Antibody Fv design against a DUF302 domain-containing protein

Target, a DUF302 domain-containing protein from Bacillota: MFDYTVTSQKSFQEAIDSLKEALISIKFGVLWELDVPGKLQEKGVQYKRNFRILEVCNPQKAKEALEADIRVGYFLPCKIVVYVKDDITQIGTIRPTTMIQMFNNTALHSFAHEVEQELIKAIDMAK

Starting Fv, numbered sequentially along each chain: VH: EVQLVESGGGLVQPGGSLRLSCAASGFTVSFYAMHWVRQAPGKGLEWVASISPFFGTTSYADSVKGRFTISADTSKNTAYLQMNSLRAEDTAVYYCARDIGLGEDWFYAFEYWGQGTLVTVSS VL: DIQMTQSPSSLSASVGDRVTITCRASQSIRFALAWYQQKPGKAPKLLIYSSKHLESGVPSRFSGSRSGTDFTLTISSLQPEDFATYYCQQGNGGRLTFGQGTKVEIK

Predicted structure:
Amino acid sequence: MFDYTVTSQKSFQEAIDSLKEALISIKFGVLWELDVPGKLQEKGVQYKRNFRILEVCNPQKAKEALEADIRVGYFLPCKIVVYVKDDITQIGTIRPTTMIQMFNNTALHSFAHEVEQELIKAIDMAK
Amino acid sequence: EVQLVESGGGLVQPGGSLRLSCAASGFTVSFYAMHWVRQAPGKGLEWVASISPFFGTTSYADSVKGRFTISADTSKNTAYLQMNSLRAEDTAVYYCARDIGLGEDWFYAFEYWGQGTLVTVSS
Amino acid sequence: DIQMTQSPSSLSASVGDRVTITCRASQSIRFALAWYQQKPGKAPKLLIYSSKHLESGVPSRFSGSRSGTDFTLTISSLQPEDFATYYCQQGNGGRLTFGQGTKVEIK
């Protein structure tokens, strides 16, 4: 309910590569990518779990959402995470439909549902 | 509702200059790679130049590098192709096109195309 | 630059025929191949992106596939409106190339 997370038999990097391919197939771009252990080590903090954060966006849908309620910007862009737990690759996202429950704006519900279905499709294609 | 409209084509002498414009509507150019593609009469498609405004990058075909400059003005939602030192082989219909993607490491596909503008380079 | 070798250069077929056009990349371009249709006097129209994904509004008789560096556009049952020239295009590494084109003529 909070999230949509799946396991993958792919390696960590293979899952990331497949996710990027899947995202362009639904016309989402990757705006920014964070290698969490690499970034923490750069700041002097040791963290060894393979963990990647991707910020992803369909620009037209983002524009429509921000026009419906500017406070959506607190949650944009959407994030997909890839990490390894117990030697098994995980791919997941928070459900946009869960996030919009914080807003009293019914126009956002259809946007959140549509975006959630697209993210689930990309994650399912990538696993 | 997405539209691309090229303008600025015409007849020019060799060595001359032209500036092509691609006015975009229905989307924001900042979030998409934009391309110029040309087609000489009776010939196939030839890529000319690309810009990714979000990442601040440009790339050019070898045949035009150093002579042509692609740019975007996000306040006018318009891409431009400045063409200098024009040659007879630059004669073509010039199309602008919008990529599916933002154009980081890959360009993918040109989802929308303009109608084209004719550039003729002749004495 | 990556060369895209498209074949055949032209073909003639009847309505209802299955038509296959191929492009071969001179090196790996992974999935990043698009197919376009162009009719005389018109701008190209996107058919297939990312090797196999059908663009919105394109009839389901069009399909794309990939095997390594070999890419195929298939028209499962050729229609009269499919008379056109078809191009493949790759965009690896921020440098783009098109195939030479395939003219499809209806018998």
């Amino acid at each position: 309910m909070f999230d949509y997370t799946v396991t993958s038999q792919k390696s960590f990097q293979e899952a990331i590569d497949s996710l990027k391919e899947a995202l362009i197939s639904i016309k989402f771009g990757v705006l920014w990518e964070l290698d969490v252990p690499g970034k923490l080590q750069e700041k002097g903090v040791q963290y060894k779990r393979n963990f990647r954060i991707l910020e992803v966006c369909n620009p037209q849908k983002a524009k429509e959402a921000l026009e419906a309620d500017i406070r959506v910007g607190y949650f944009l862009p959407c994030k997909i995470v890839v990490y390894v737990k117990d030697d098994i690759t995980q791919i997941g996202t928070i459900r946009p439909t869960t996030m919009i429950q914080m807003f009293n704006n019914t126009a956002l519900h259809s946007f959140a549902h549509e975006v959630e279905q697209e993210l689930i499709k990309a994650i399912d294609m990538a696993k | 509702e997405v539209q691309l409209v090229e303008s600025g084509g015409g007849l020019v002498q060799p060595g001359g200059s032209l500036r092509l414009s691609c006015a975009a509507s229905g989307f924001t150019v900042s979030f998409y790679a934009m391309h110029w593609v040309r087609q000489a009469p009776g010939k196939g498609l030839e890529w000319v130049a690309s810009i990714s405004p979000f990442f601040g990058t440009t790339s050019y075909a070898d045949s035009v590098k150093g002579r042509f400059t692609i740019s975007a003005d996000t306040s006018k939602n318009t891409a431009y192709l400045q063409m200098n030192s024009l040659r007879a082989e630059d004669t073509a219909v010039y199309y602008c096109a919008r990529d599916i993607g933002l154009g980081e490491d890959w360009f993918y596909a040109f989802e929308y195309w303009g109608q084209g503008t004719l550039v003729t380079v002749s004495s | 630059d990556i060369q895209m070798t498209q074949s055949p250069s032209s073909l003639s077929a009847s309505v209802g025929d299955r038509v296959t056009i191929t492009c071969r990349a001179s090196q790996s371009i992974r999935f990043a191949l698009a197919w376009y249709q162009q009719k005389p006097g018109k701008a190209p129209k996107l058919l297939i992106y990312s090797s196999k994904h059908l663009e919105s509004g394109v009839p389901s008789r069009f399909s794309g596939s990939r095997s390594g560096t070999d890419f195929t556009l298939t028209i499962s049952s050729l229609q009269p409106e499919d008379f056109a020239t078809y191009y493949c295009q790759q965009g690896n590494g921020g440098r783009l190339t098109f195939g030479q084109g395939t003219k499809v003529e209806i018998k």

All complexes here are computer models, and all binding outcomes are predicted rather than measured.

1. The first trial swaps VH glycine 101 to valine, in CDR-H3, and comes out ahead in the prediction. The starting design has no reliable placement on the target, whereas Val101 rests against target Ile24, Lys27 and Gly29. A small branched side chain probably supplies a nonpolar foothold that glycine cannot. This becomes the running best.

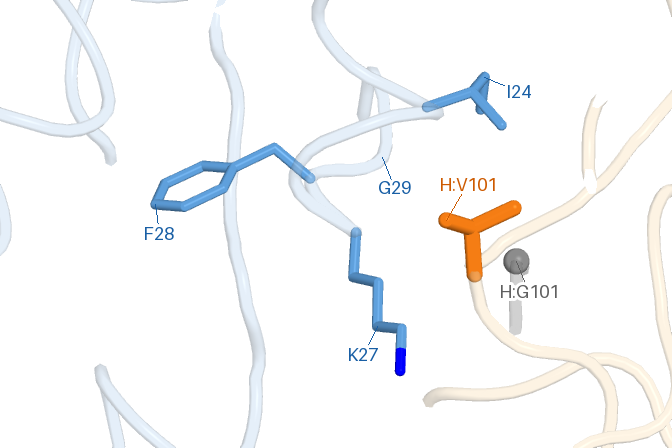
VH glycine 101 to valine beside target Ile24, Lys27, Phe28 and Gly29, with the old residue gray, the new orange and the target's residues blue. Throughout, dashed lines are the polar contacts of just the one model drawn; some don't hold up in repeat predictions, and the text doesn't count them.

2. VH aspartate 99 to proline, VH leucine 102 to alanine and VL lysine 52 to arginine go in together. The predicted effect is strongly negative. Leu102 lay against target Leu31 and Pro59, while the other two had no stable partners; now the complex cannot be modelled with confidence. Proline may distort CDR-H3, but no swap is isolated. All are dropped.

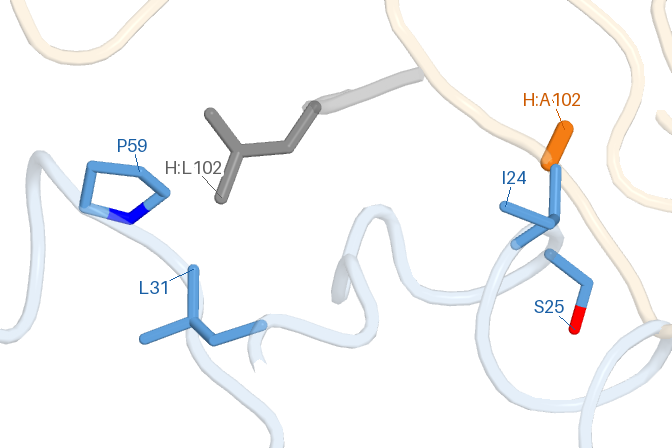
VH leucine 102 to alanine, overlaid on the earlier pose near target Leu31 and Pro59.

3. This trial combines VH tryptophan 106 to glutamate, VH alanine 109 to glutamine, VL lysine 52 to arginine and VL histidine 53 to tyrosine. The modelled interface improves. Two previously idle positions form salt bridges to a target helix, VH Glu106 with Lys20 and VL Arg52 with Glu21, although Glu106 also nears the like-charged target Glu33. VL Tyr53 keeps histidine's contact with target Ser25 and adds a hydrogen bond to Glu21, while VH Gln109 only grazes target Ile24. Elsewhere, VH Phe107 settles onto target Lys20 and Ile24, and VH Phe31 leaves target Pro59. Charge pairing plausibly helps, and all four swaps carry forward.

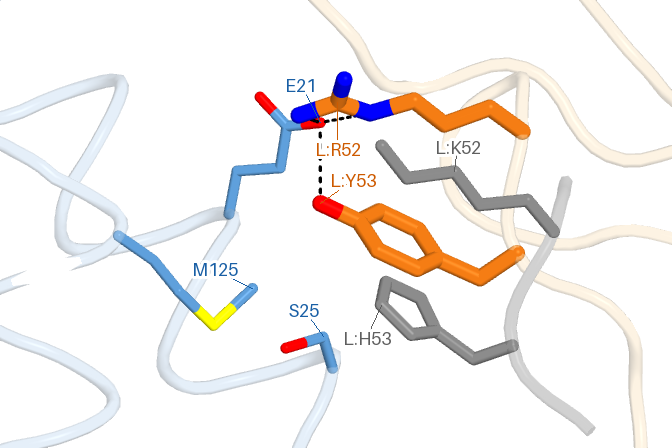
VL histidine 53 to tyrosine and lysine 52 to arginine, with target Glu21, Ser25 and Met125.

4. With VH leucine 102 to alanine and VL arginine 30 to lysine, the design is predicted to bind more tightly. Ala102 gives up target Leu31 and Cys57 but keeps Pro59, which VH Phe31 reaches again, perhaps because alanine leaves room. In CDR-L1, Lys30 preserves the salt bridge to target Asp17 and also lies against it. VL Tyr49 loses a hydrogen bond to the target Ser25 backbone. Both swaps join the running best.

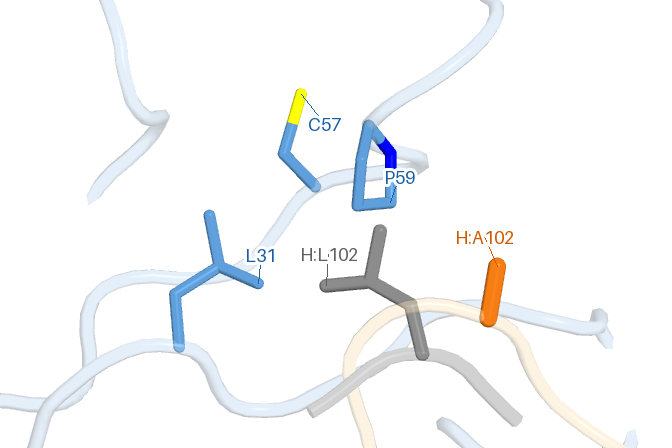
VH leucine 102 to alanine, with target Leu31, Cys57 and Pro59.

5. The swaps are VH isoleucine 100 to tryptophan, valine 101 to phenylalanine and phenylalanine 107 to glutamine, plus VL arginine 52 to tyrosine. The modelled interface deteriorates sharply. No dependable pose remains. Previously Val101 sat against target Ile24, Lys27 and Phe28, Phe107 covered Lys20 and Ile24, and Arg52 paired with Glu21. Crowding, lost nonpolar surface and lost charge could each contribute. None is kept.

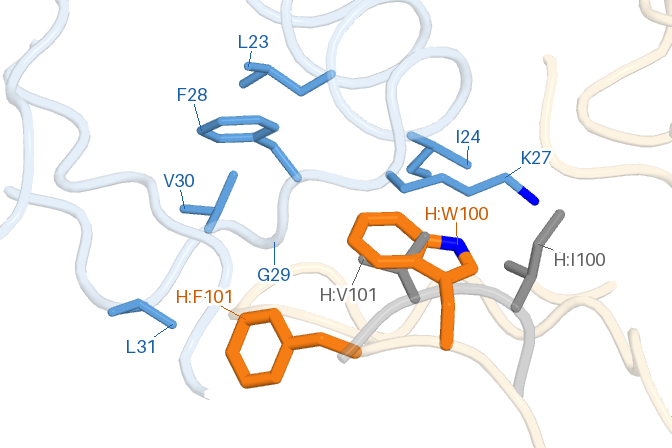
VH valine 101 to phenylalanine and isoleucine 100 to tryptophan, overlaid on the earlier pose near target Ile24, Lys27 and Phe28.

6. VH phenylalanine 107 to tyrosine, tried alone, comes out behind in the prediction. The ring stays on target Ile24 but leaves Lys20. The added hydroxyl may shift it off the lysine's hydrocarbon stem in this setting. Phe107 stays.

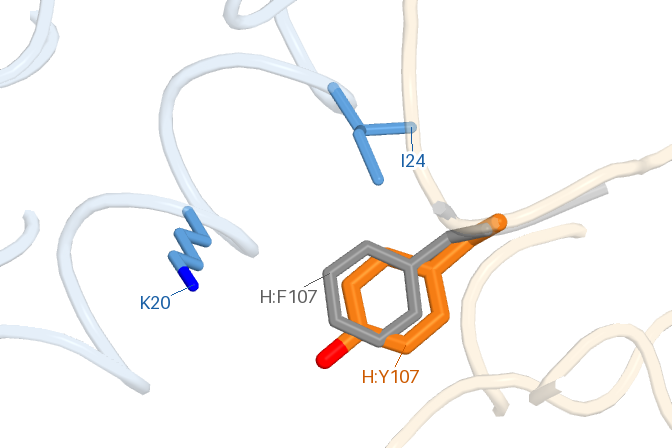
VH phenylalanine 107 to tyrosine, with target Lys20 and Ile24.

7. VH isoleucine 100 to leucine is the only swap, and the design is predicted to bind much more weakly. Ile100 merely brushed target Ile24 and Lys27; Leu100 makes fuller contact with Lys27, while VL Lys30 loses its packing against target Asp17. These small changes do not explain so large a drop. The running best stands.

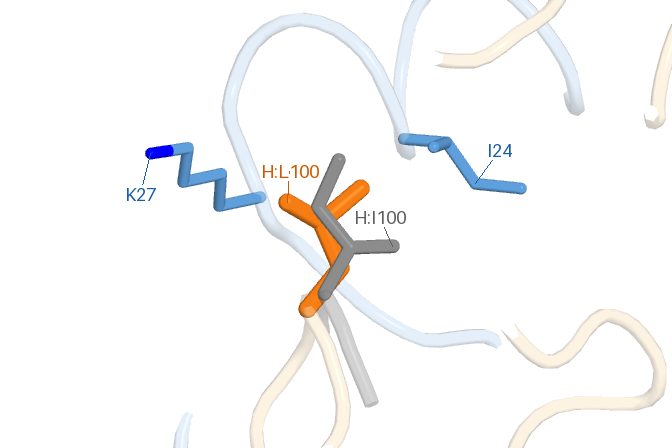
VH isoleucine 100 to leucine, with target Ile24 and Lys27.

8. Pairing VH isoleucine 100 to leucine with VH phenylalanine 107 to tyrosine has a strongly negative predicted effect. Again Leu100 meets target Lys27, and Tyr107 keeps Ile24 but not Lys20. VH Glu104 gains contact with target Leu31, and VH Asp105 with Gly29 and the Val30 backbone, apparently without compensating. The pair is discarded.

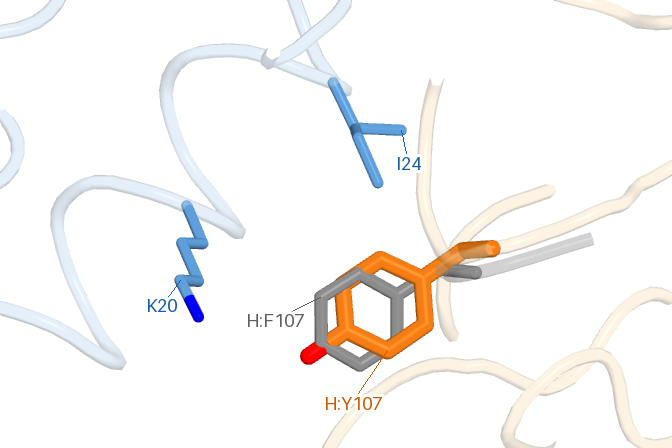
VH phenylalanine 107 to tyrosine in the paired variant, beside target Lys20 and Ile24.

9. Four VH swaps span its three CDRs: phenylalanine 31 to tyrosine, phenylalanine 54 to leucine, isoleucine 100 to asparagine and valine 101 to isoleucine. The variant comes out far behind in the prediction. Its placement becomes uncertain, where before Phe31 touched target Pro59 and Gln60, Phe54 touched Leu31, and Val101 lay on Ile24, Lys27 and Phe28. Reshaping several nonpolar contacts at once may be too disruptive. Nothing carries forward.

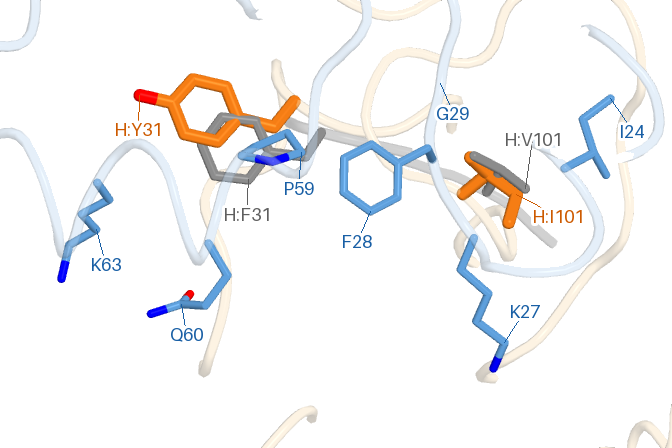
VH valine 101 to isoleucine and phenylalanine 31 to tyrosine, with target Ile24, Lys27, Phe28, Pro59 and Gln60.

10. With VH phenylalanine 31 to tyrosine and VH glutamate 104 to tryptophan, the modelled interface deteriorates. Tyr31 retains target Pro59 but loses Gln60. Glu104 only skimmed target Gly29 and Val30, whereas Trp104 covers both, plus Lys20 and Ile24. The broader contact does not account for the outcome, and either swap could be responsible. Both are dropped.

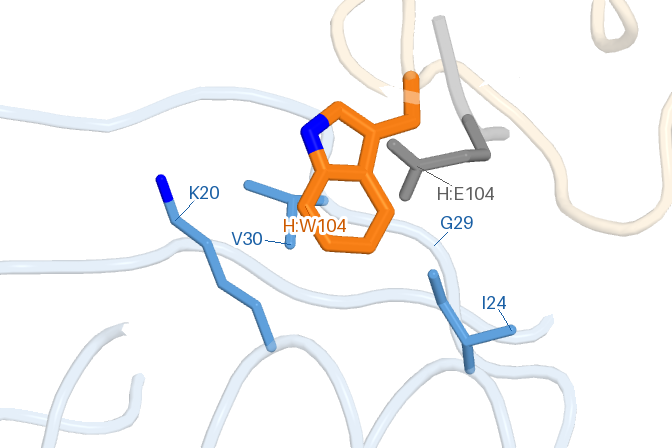
VH glutamate 104 to tryptophan, with target Lys20, Ile24, Gly29 and Val30.

11. This trial swaps VH phenylalanine 31 to leucine, alanine 102 to proline and glutamate 104 to aspartate, along with VL tyrosine 53 to histidine. The prediction is roughly level. VH Leu31 and Pro102 both hold target Pro59, the first losing Gln60 and the second adding Gly29, while Asp104 finds no lasting partner. VL His53 loses target Met125 but still hydrogen-bonds to Glu21. The main contacts seem to survive, and the running best is unchanged.

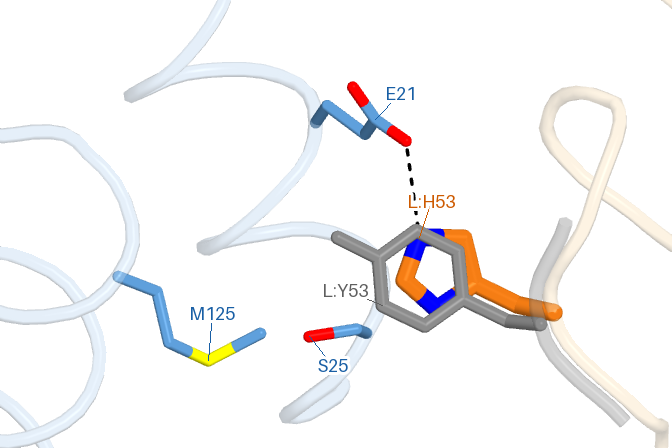
VL tyrosine 53 to histidine, with target Glu21, Ser25 and Met125.

12. VH proline 53 to threonine accompanies VH isoleucine 100 to leucine and phenylalanine 107 to tyrosine. The predicted effect is about neutral. Leu100 meets target Lys27, and Tyr107 now holds both Lys20 and Ile24, as phenylalanine does. Only Thr53, in CDR-H2, separates this variant from trial 8. Like the proline, it has no consistent target contact, so its compensation is presumably indirect. The swaps are not adopted.

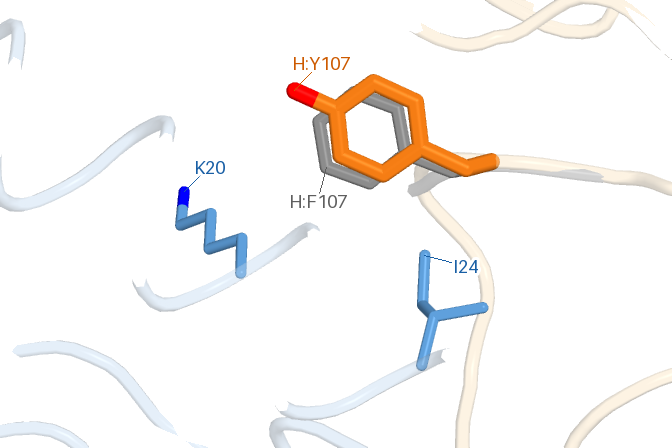
VH phenylalanine 107 to tyrosine in the three-swap variant, beside target Lys20 and Ile24.

13. VH isoleucine 100 to leucine, glutamate 104 to aspartate and aspartate 105 to leucine together come out ahead in the prediction. Leu100 again meets target Lys27. Where glutamate barely reached, Asp104 sits against target Gly29 and hydrogen-bonds to the Val30 backbone. Position 105, previously unengaged, now forms a backbone-to-backbone hydrogen bond with Val30 and lays its leucine across target Val30, Leu31 and Trp32. VL Tyr53 loses target Met125. Since Leu100 fares poorly alone, the gain likely comes from positions 104 and 105 fastening the loop to this target strand. All three enter the running best.

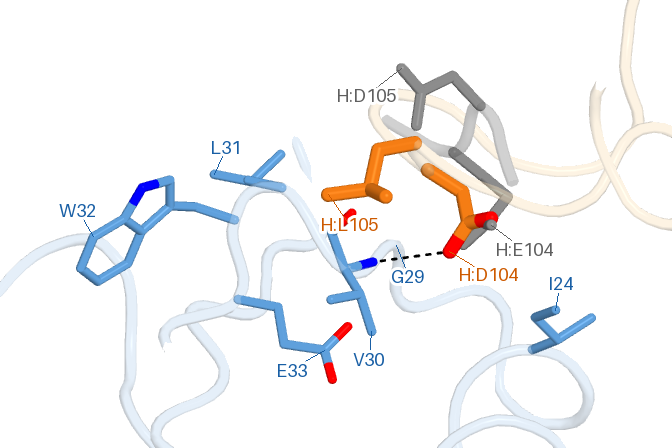
VH glutamate 104 to aspartate and aspartate 105 to leucine, with target Gly29, Val30, Leu31 and Trp32.

14. VH phenylalanine 107 to tyrosine and VL tyrosine 53 to histidine leave predicted binding about the same. Tyr107 keeps target Lys20 and Ile24, and His53 keeps the Glu21 hydrogen bond but releases Ser25. VH Leu100 loses target Lys27, and VH Leu105 stops packing against Val30 and Trp32, at no evident cost. Neither swap is kept.

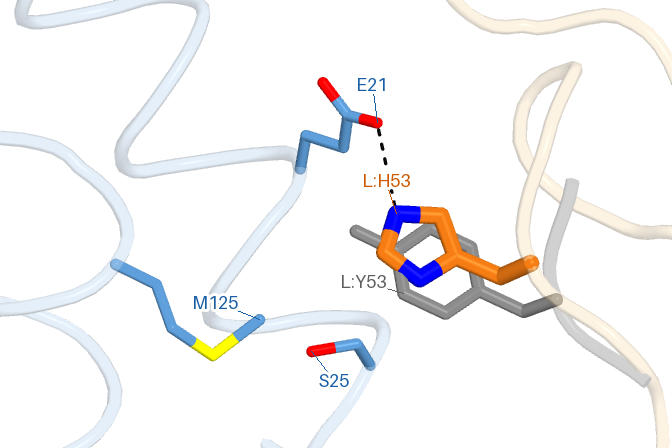
VL tyrosine 53 to histidine in the paired variant, beside target Glu21, Ser25 and Met125.

The overall best is the design from trial 13, which has a confidently modelled interface and comes out far ahead of the start in the prediction: VH: EVQLVESGGGLVQPGGSLRLSCAASGFTVSFYAMHWVRQAPGKGLEWVASISPFFGTTSYADSVKGRFTISADTSKNTAYLQMNSLRAEDTAVYYCARDLVAGDLEFYQFEYWGQGTLVTVSS VL: DIQMTQSPSSLSASVGDRVTITCRASQSIKFALAWYQQKPGKAPKLLIYSSRYLESGVPSRFSGSRSGTDFTLTISSLQPEDFATYYCQQGNGGRLTFGQGTKVEIK

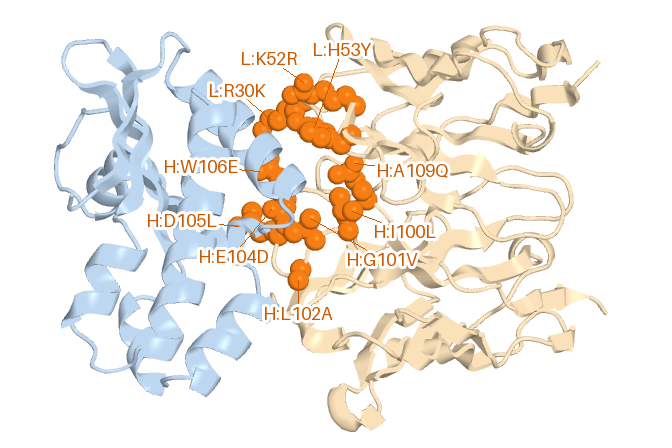
The whole final complex, with the target pale blue, the binder pale orange and side chains that differ from the start as orange spheres.

The predictions favor a binder whose CDR-H3 spans the target's helix and neighboring strand. On the helix side, they favor a compact nonpolar VH Val101 against target Ile24, Lys27 and Phe28, and aromatic rings at VH 107 and VL 31 over Lys20 and Ile24. Along the strand, they favor a short hydrogen-bonding residue at VH 104 together with a nonpolar one at 105, both engaging the target Val30 backbone. VH Phe54 and Phe55 cover target Leu31, while VH Phe31 and a small residue at 102 meet Pro59.

Complementary polar groups surround this core: VH Glu106 faces target Lys20, VH Glu111 faces Lys27, and VL Arg52 and a hydrogen-bonding ring at VL 53 face Glu21.

The predictions disfavor the combinations containing proline at VH 99 or large aromatics at VH 100, 101 or 104, and those that replace several nonpolar anchors across all three VH loops. Even conservative swaps at VH 100 and 107 are unfavorable alone, and are tolerated only alongside certain other changes.